Designing a nanobody against a phage tail tape measure protein chaperone

The target is a phage tail tape measure protein chaperone from Bacillaceae, possibly a single domain of it.

Target sequence: MLKIELYNPELDKVETFTEGFVSARALRRVIEFGVKQETEVMNELEQLDELVALVASLFRSEKVNFDTIYDGIASDKIAEVLSGILQDVLGGEAKKKKSQMELAKVTE

Starting nanobody, numbered sequentially: QVQLVESGGGLVQAGGSLRLSCAASGFLLLGRAMAWYRQAPGKEREWVAAIDGFGIETKYADSVKGRFTISRDNAKNTVYLQMNSLKPEDTAVYYCYVRAGGDYWGQGTQVTVSA

Here is the predicted structure of the unmutated complex.
Amino acid sequence: MLKIELYNPELDKVETFTEGFVSARALRRVIEFGVKQETEVMNELEQLDELVALVASLFRSEKVNFDTIYDGIASDKIAEVLSGILQDVLGGEAKKKKSQMELAKVTE
Amino acid sequence: QVQLVESGGGLVQAGGSLRLSCAASGFLLLGRAMAWYRQAPGKEREWVAAIDGFGIETKYADSVKGRFTISRDNAKNTVYLQMNSLKPEDTAVYYCYVRAGGDYWGQGTQVTVSA
Repeated sequence: MLKIELYNPELDKVETFTEGFVSARALRRVIEFGVKQETEVMNELEQLDELVALVASLFRSEKVNFDTIYDGIASDKIAEVLSGILQDVLGGEAKKKKSQMELAKVTE
Repeated sequence: QVQLVESGGGLVQAGGSLRLSCAASGFLLLGRAMAWYRQAPGKEREWVAAIDGFGIETKYADSVKGRFTISRDNAKNTVYLQMNSLKPEDTAVYYCYVRAGGDYWGQGTQVTVSA
């Protein structure tokens, strides 16, 4: 189950959105993004924009989109929040394996 | 343009502490594992500590385990190495390293631990 909390400035409250079904297409998109990060140089804005667009595509609600994500998450939290959602698509076992592989790549 | 800049090195007496910083520009560190390495004169560069892309898991060389702590501050796009209980054998140039479409190293910061 995926979950995102977005501040809605019109209502002055935090709204919660969930996705109970994570499709194989969603998993494929997250893997593609991970490969792109390892193999390509992207500037900070390009990385953040792609991360926001990817996460927006994971939720069926029209209230979860590129603009509402950028407007609804604090500037010092957005990259961490969105990356956490991508890790949830991978699941617990895949996340641990990915972490161990990442550490191996930077330690030799 | 990807750039890593280390800071926080200096001269300290044995038993002392230092905190190293590695600030990234030109890309986000979040989601990318990174490591601290060090190189003493006449020796090969060796890894010291590593942290995964989200700060969930860390790994340390045996020689520093229990004394050094790696951490990250995603809002500042910065990774830290807190070095406690320093010993003369910790004297080295310390480098941060990330893999992001290539191998990227900072210029290094000198740490000198006097007896």

All structures and outcomes here are computed predictions, and none comes from an experiment.

1. Problem: What happens when the nanobody's phenylalanine 27, in CDR1, goes to glycine and its glycine 101, in CDR3, to leucine? Solution: The design ranks lower than its parent, the best design so far, and the model cannot place it reliably. In the parent, Phe27 only grazes the target, while Gly101 forms a backbone-to-backbone hydrogen bond with target Glu38. A side chain could crowd that close approach, though losing the ring might also loosen CDR1.

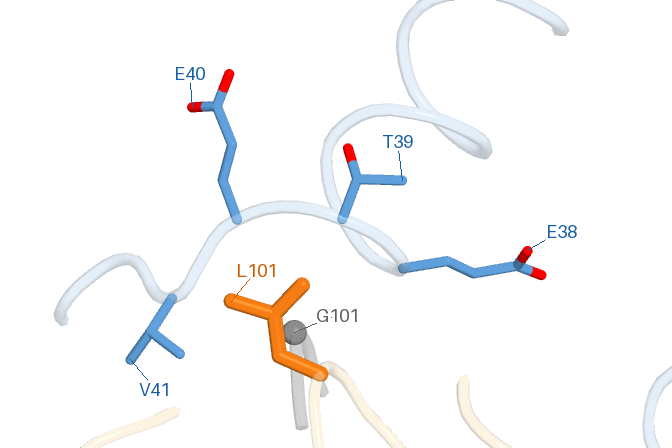
Glycine 101 to leucine beside target Glu38, Thr39, Glu40 and Val41, with the old residue gray, the new one orange and the target blue. Each close-up shows one of several predicted models, with close polar atoms joined by dashes; the text goes by what most predictions agree on, which may be fewer bonds.

2. Problem: How does alanine 33 to histidine, in CDR1, fare? Solution: By the model, it is less likely to bind. The parent's Ala33 rests against Glu102 and Val106 on a target helix, whereas the variant has no dependable placement. This is the only change, so the likely inference is that a space suited to a methyl group cannot hold an imidazole ring.

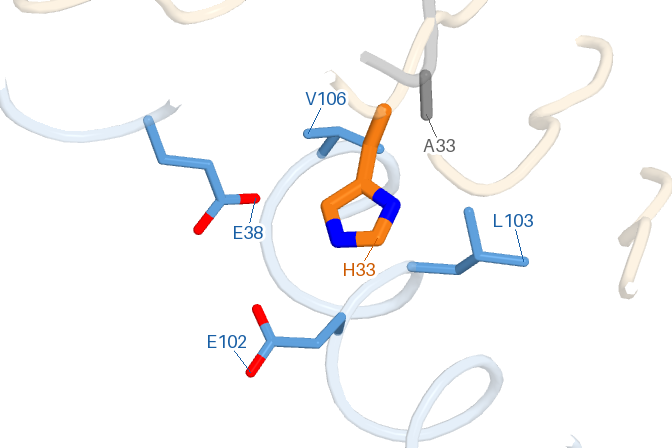
Alanine 33 to histidine near target Glu102, Leu103 and Val106.

3. Problem: What follows from leucine 28 to isoleucine in CDR1, with tyrosine 97 to asparagine in CDR3? Solution: The pair ranks lower, and its docking is uncertain. Leu28 lies against target Glu44 and Gln47 and hydrogen bonds to the latter through its backbone, while Tyr97 covers target Val106. Isoleucine branches closer to the backbone and asparagine offers little nonpolar surface, so either could spoil the fit.

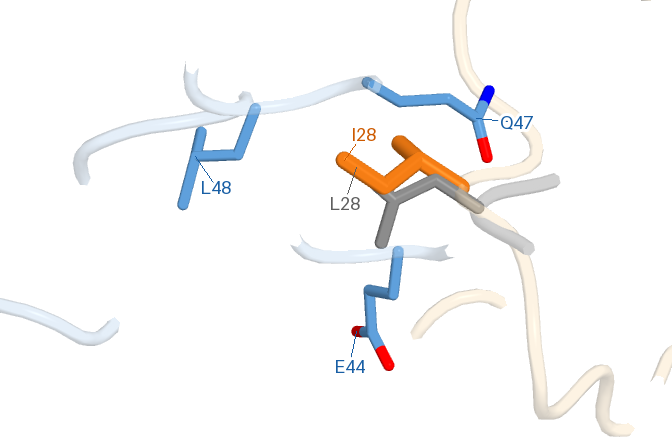
Leucine 28 to isoleucine near target Glu44, Gln47 and Leu48.

4. Problem: What about glycine 26 to lysine in CDR1, with glycine 101 to glutamate? Solution: The model rates this design less likely to bind and finds no convincing arrangement for it. The parent's Gly26 skims target Met42, Asn43 and Glu44. Glutamate at 101 would bring negative charge toward target Glu38 and Glu40, although replacing either glycine could also restrict a loop.

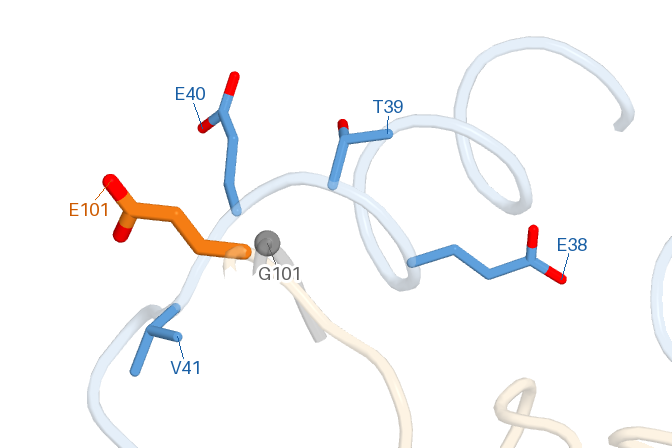
Glycine 101 to glutamate beside target residues Glu38 through Val41.

5. Problem: How do glutamate 57 to aspartate, in CDR2, and glycine 101 to lysine compare with the parent? Solution: They rank lower, leaving the complex poorly defined. Glu57 leans on target Ser99, which the shorter aspartate may not reach. Lysine would seem to complement the target glutamates near position 101, but any such attraction is not enough to carry this pair.

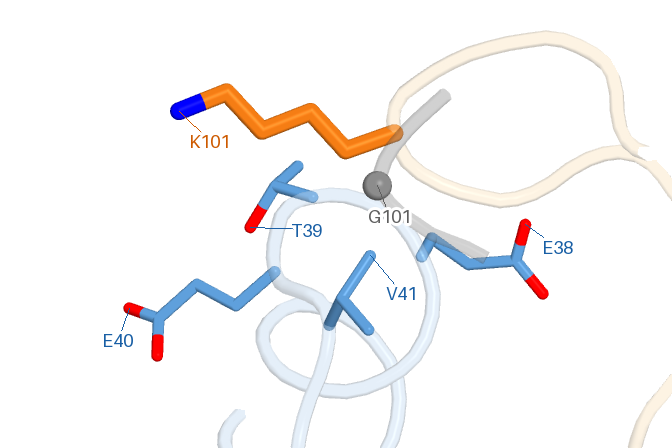
Glycine 101 to lysine beside target residues Glu38 through Val41.

6. Problem: What comes of arginine 32 to asparagine in CDR1, with glutamate 57 to valine? Solution: Binding is less likely, by the model, and no trustworthy placement emerges. Arg32 lies along target Gln37 and hydrogen bonds to its backbone, a job for which asparagine may be too short. Valine also alters the surface offered to target Ser99, so the cause remains open.

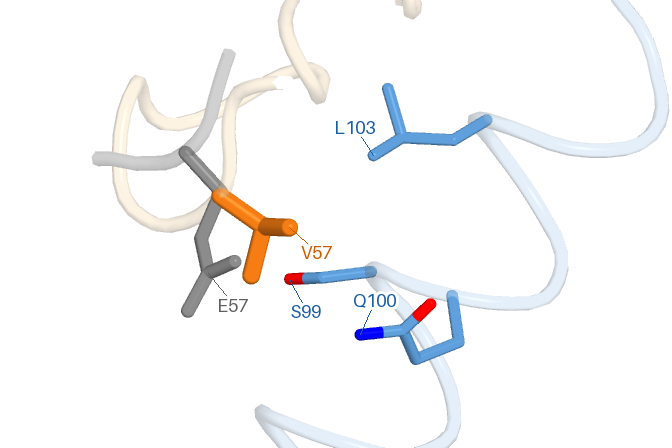
Glutamate 57 to valine near target Ser99, Gln100 and Leu103.

7. Problem: Where does phenylalanine 27 to serine, combined with arginine 32 to asparagine, land? Solution: It ranks below the parent and cannot be docked with confidence. Serine removes the bulk beside target Met42, Glu44 and Gln47, and asparagine again puts the bond to target Gln37 at risk. Each change resembles or repeats an earlier loss, but neither is tested alone.

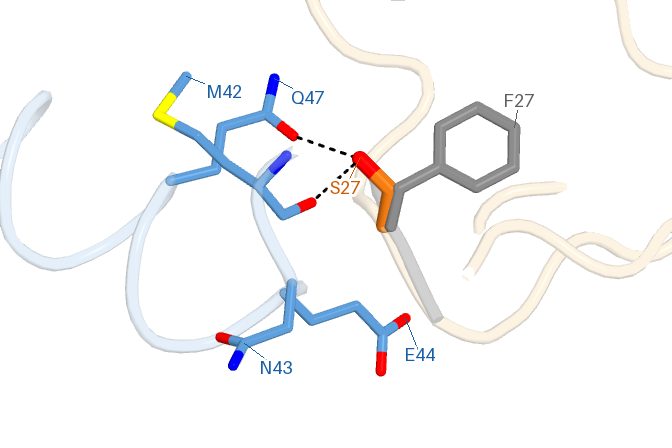
Phenylalanine 27 to serine near target Met42, Asn43, Glu44 and Gln47.

8. Problem: What is the effect of leucine 28 to threonine and glycine 101 to serine? Solution: The design is less likely to bind, by the model, and its position is unresolved. Threonine offers less nonpolar surface to target Glu44 and Gln47. Even a small serine could disturb the backbone bond to target Glu38 if that bond needs a shape that glycine adopts most easily.

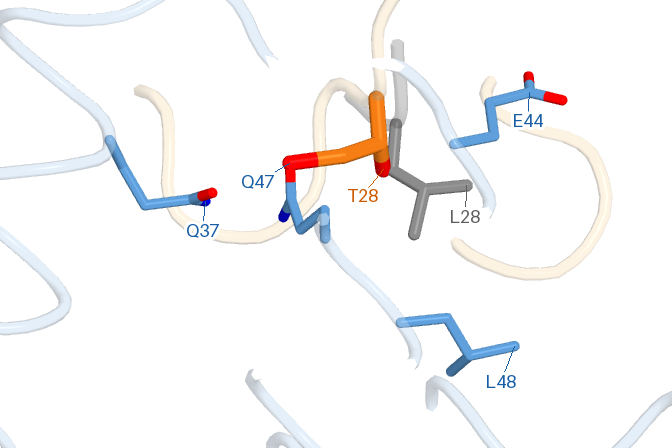
Leucine 28 to threonine near target Gln37, Glu44, Gln47 and Leu48.

9. Problem: How do glycine 31 to alanine in CDR1 and arginine 99 to leucine in CDR3 fare? Solution: The design ranks higher and becomes the parent. Gly31 brushes only target Glu102, whereas Ala31 also brushes Phe33 and Gln37. Leu99 keeps a faint contact with target Lys105 and adds others with Gln37 and Glu38, while the nanobody's Phe54 gains target Leu90. Removing a positive charge near Lys105 may help, as may stiffening CDR1, but the effects cannot be separated.

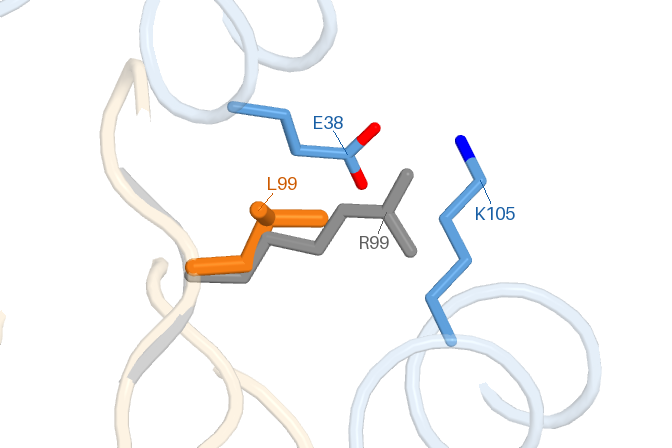
Arginine 99 to leucine near target Glu38 and Lys105.

10. Problem: What results from glycine 53 to aspartate in CDR2, with glycine 101 to leucine? Solution: The design ranks far lower, without a reliable placement. The parent's Gly53 hydrogen bonds through its backbone to target Glu102, so aspartate would add bulk and like charge at close quarters. Leucine at 101 may again crowd the bond to target Glu38.

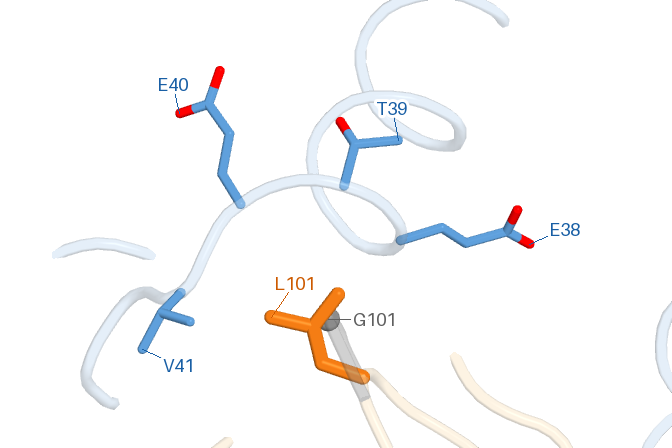
Glycine 101 to leucine beside target residues Glu38 through Val41.

11. Problem: What does aspartate 52 to glutamate, in CDR2, do? Solution: The model finds it less likely to bind. Glu52 still touches target Ser99 and Leu103 and remains near the like-charged Glu102, but lacks the hydrogen bond that Asp52 makes to Ser99. Elsewhere, the nanobody's Leu30 loses a backbone bond to target Gln37, and its Lys59 gains contact with Leu103. The extra methylene probably carries the carboxylate past its partner.

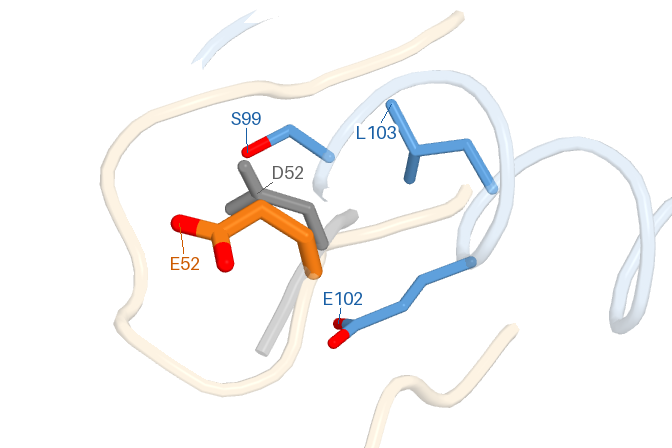
Aspartate 52 to glutamate near target Ser99, Glu102 and Leu103.

12. Problem: How about phenylalanine 27 to leucine, with tyrosine 104 to methionine in CDR3? Solution: By the model, this design is more likely to bind, and both changes carry forward. Leu27 grazes the same target residues as Phe27, and Met104 gives up the tyrosine's faint contact with target Val41. The gains appear nearby: the nanobody's Ala31 backbone bonds to target Gln37, Arg32 bonds to Gln47, and the Leu30 backbone switches from Gln37 to Gln47. This suggests that CDR1 settles differently, though neither change can claim the credit.

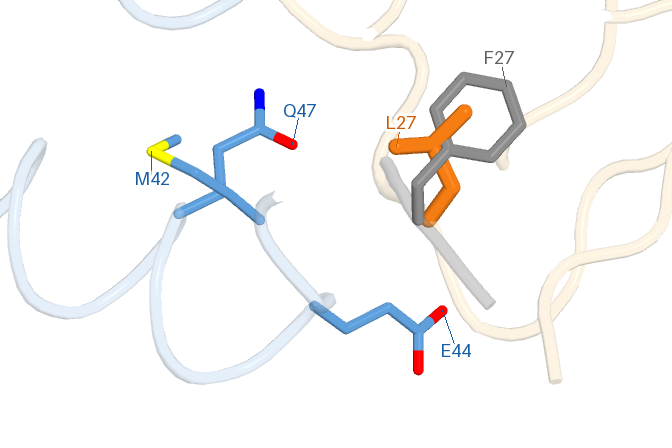
Phenylalanine 27 to leucine near target Met42, Glu44 and Gln47.

13. Problem: What happens with alanine 31 to asparagine? Solution: It ranks higher and is the new parent. Asn31 trades the backbone bond to target Gln37 for a hydrogen bond to Ser83. The nanobody's Leu30 loses contact with Ser83 but regains its bond to Gln37, and Phe54 reaches target Lys95. A short amide appears well matched to the serine hydroxyl, offering a polar partner that alanine's methyl cannot.

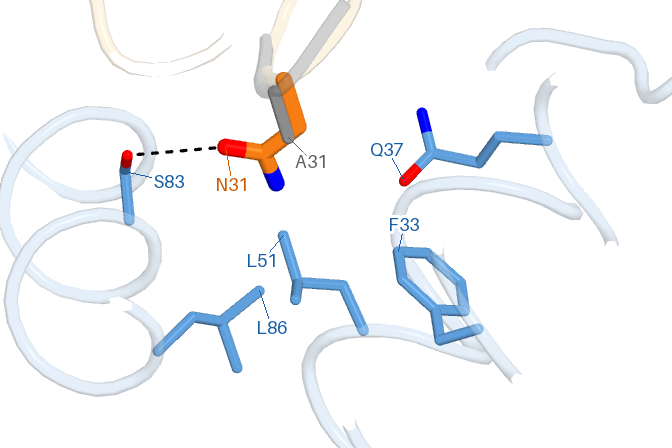
Alanine 31 to asparagine near target Phe33, Gln37, Leu51, Ser83 and Leu86.

14. Problem: How do leucine 30 to phenylalanine, in CDR1, and leucine 99 to tyrosine compare? Solution: Together they rank lower. Phe30 adds target Leu51 but loses the backbone bond to Gln47, while Tyr99 presses on target Glu38 and Lys105. The nanobody also loses Leu28's contact with Leu48, Arg32's bond to Gln47 and Lys59's bond to Thr107. The larger rings may win local contact by shifting the rest of the interface.

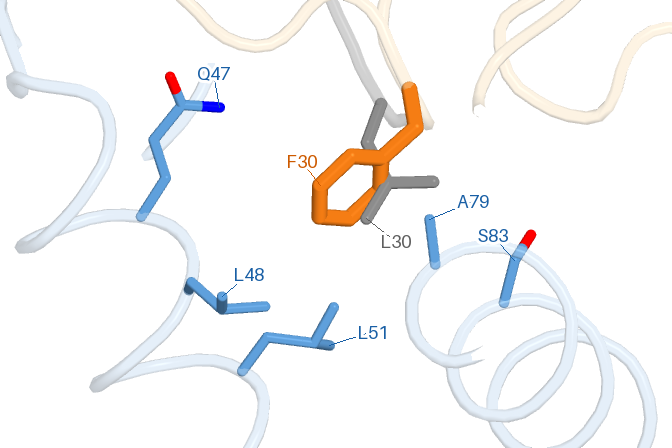
Leucine 30 to phenylalanine near target Gln47, Leu48, Leu51, Ala79 and Ser83.

15. Problem: What follows from glycine 26 to isoleucine and leucine 99 to valine? Solution: The design is far less likely to bind, by the model. Ile26 meets target Glu44 and forms a backbone bond with it, and Val99 rests on target Lys105. However, the nanobody's Leu27 moves onto target Gln47 and Leu48, while Leu28 loses its hold on Glu44 and Gln47. CDR1 seems to slip into a less favorable alignment.

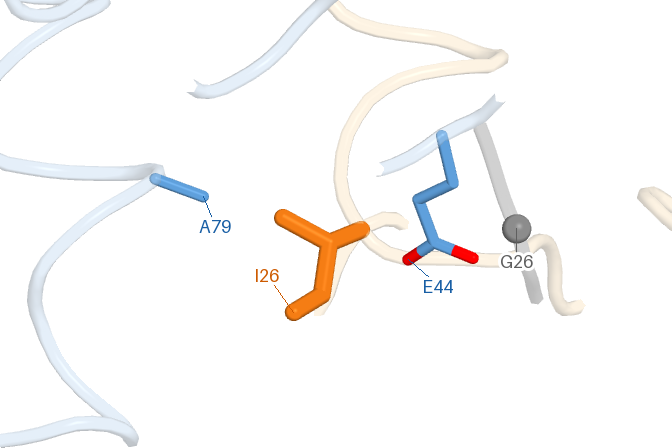
Glycine 26 to isoleucine near target Glu44 and Ala79, with the old nanobody laid onto the new pose.

16. Problem: Where do leucine 30 to aspartate and glycine 101 to arginine leave the design? Solution: It ranks far lower, and the model cannot settle on a complex. Leu30 touches target Ala79 and bonds through its backbone to Gln37 and Gln47. Aspartate would put a charge against that nonpolar alanine, close to target Glu80, while arginine may obstruct the backbone bond to Glu38.

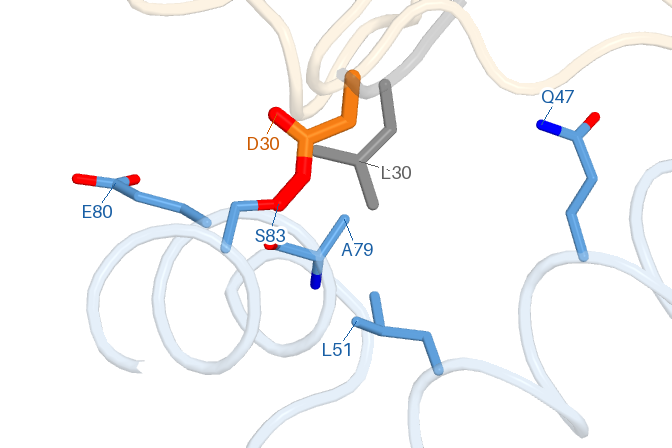
Leucine 30 to aspartate near target Gln47, Leu51, Ala79, Glu80 and Ser83.

17. Problem: What comes of leucine 28 to asparagine and alanine 35 to lysine, both in CDR1? Solution: Binding becomes much less likely, by the model. Asn28 keeps the contacts with target Glu44 and Gln47 but loses the nonpolar Leu48. Lys35 still touches target Val106, yet the nanobody's Ala33 loses that valine and Lys59 loses its bond to Thr107. A long, charged side chain may wedge this snug patch apart, though the asparagine could matter as much.

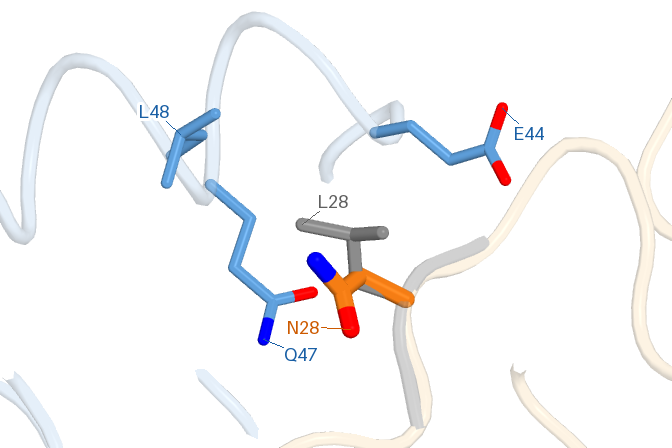
Leucine 28 to asparagine near target Glu44, Gln47 and Leu48.

18. Problem: How do isoleucine 51 to valine and phenylalanine 54 to leucine, both in CDR2, fare? Solution: The pair ranks lower. Either residue at 51 only skims target Leu103. Phe54 spans target Leu86, Gln87, Leu90 and Lys95, whereas Leu54 retains just Gln87, and the nanobody's Asn31 swaps its bond from Ser83 to Gln37. The missing ring is the likelier cause, although it is not tested alone.

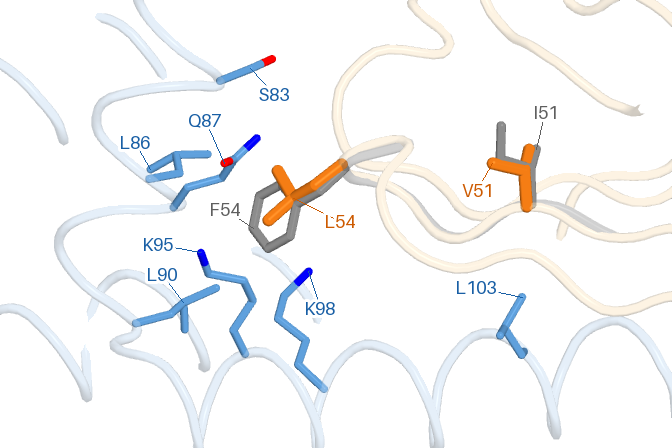
Phenylalanine 54 to leucine and isoleucine 51 to valine, with target Ser83, Leu86, Gln87, Leu90, Lys95, Lys98 and Leu103.

19. Problem: What about isoleucine 51 to leucine, with alanine 100 to threonine in CDR3? Solution: The design ranks about level, so the parent stays. Leu51 remains marginal to the interface. Thr100 turns a faint contact with target Glu40 into a hydrogen bond to its backbone, and the nanobody's Leu99 settles onto target Lys105 and Val106. These gains may be offset as its Arg32, Ala33 and Ile56 lose close contact with target Gln37, Val106 and Lys95, respectively.

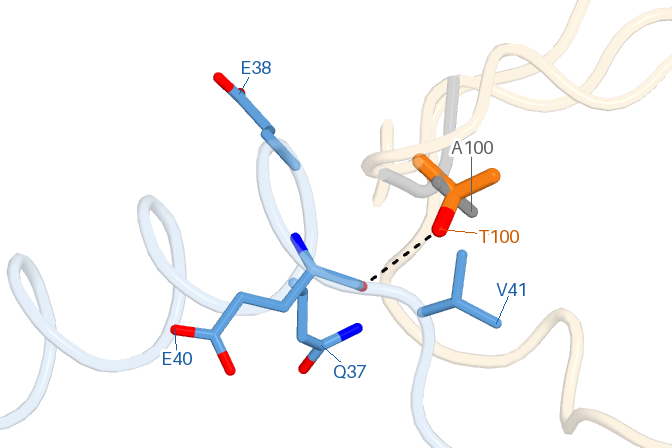
Alanine 100 to threonine near target Gln37, Glu38, Glu40 and Val41.

The best design comes from round 13 and differs from the start by Leu27, Asn31, Leu99 and Met104. It ranks far higher than the starting nanobody, and its predicted interface is moderately confident.

Final sequence: QVQLVESGGGLVQAGGSLRLSCAASGLLLLNRAMAWYRQAPGKEREWVAAIDGFGIETKYADSVKGRFTISRDNAKNTVYLQMNSLKPEDTAVYYCYVLAGGDMWGQGTQVTVSA

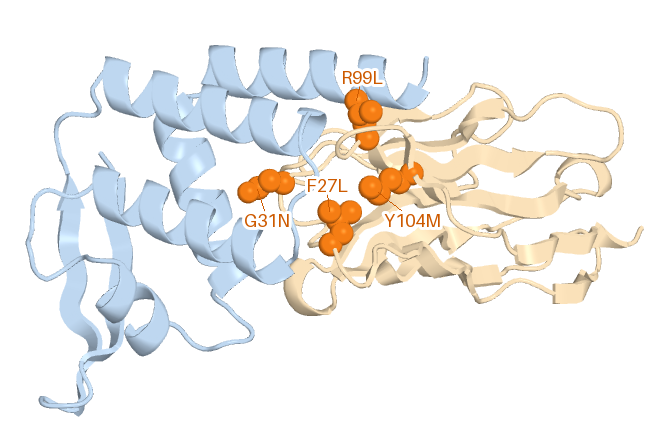
The final complex, with the target pale blue, the nanobody pale orange and the side chains that differ from the start as orange spheres.

The predictions favor a binder that grips this target with several loops. In CDR1, they favor leucine at 28 against target Glu44, Gln47 and Leu48, leucine at 30 against Ala79, a short amide at 31 for Ser83, and arginine at 32 for Gln37 and Gln47. In CDR2, they favor aspartate at 52 for target Ser99, glycine at 53 beside Glu102, and an aromatic ring at 54 across Leu86 and Leu90. Target Val106 is held by the nanobody's small Ala33 and Ala35 and its aromatic Tyr37 and Tyr97, while Gly101 pairs with the backbone of target Glu38.

The clearest things to avoid are histidine at 33 and a longer acid at 52, each tested alone. With less certainty, because those changes come in pairs, the predictions also disfavor replacing glycine at 26, 53 or 101, putting polar side chains at 28 or 30, and shrinking the ring at 54.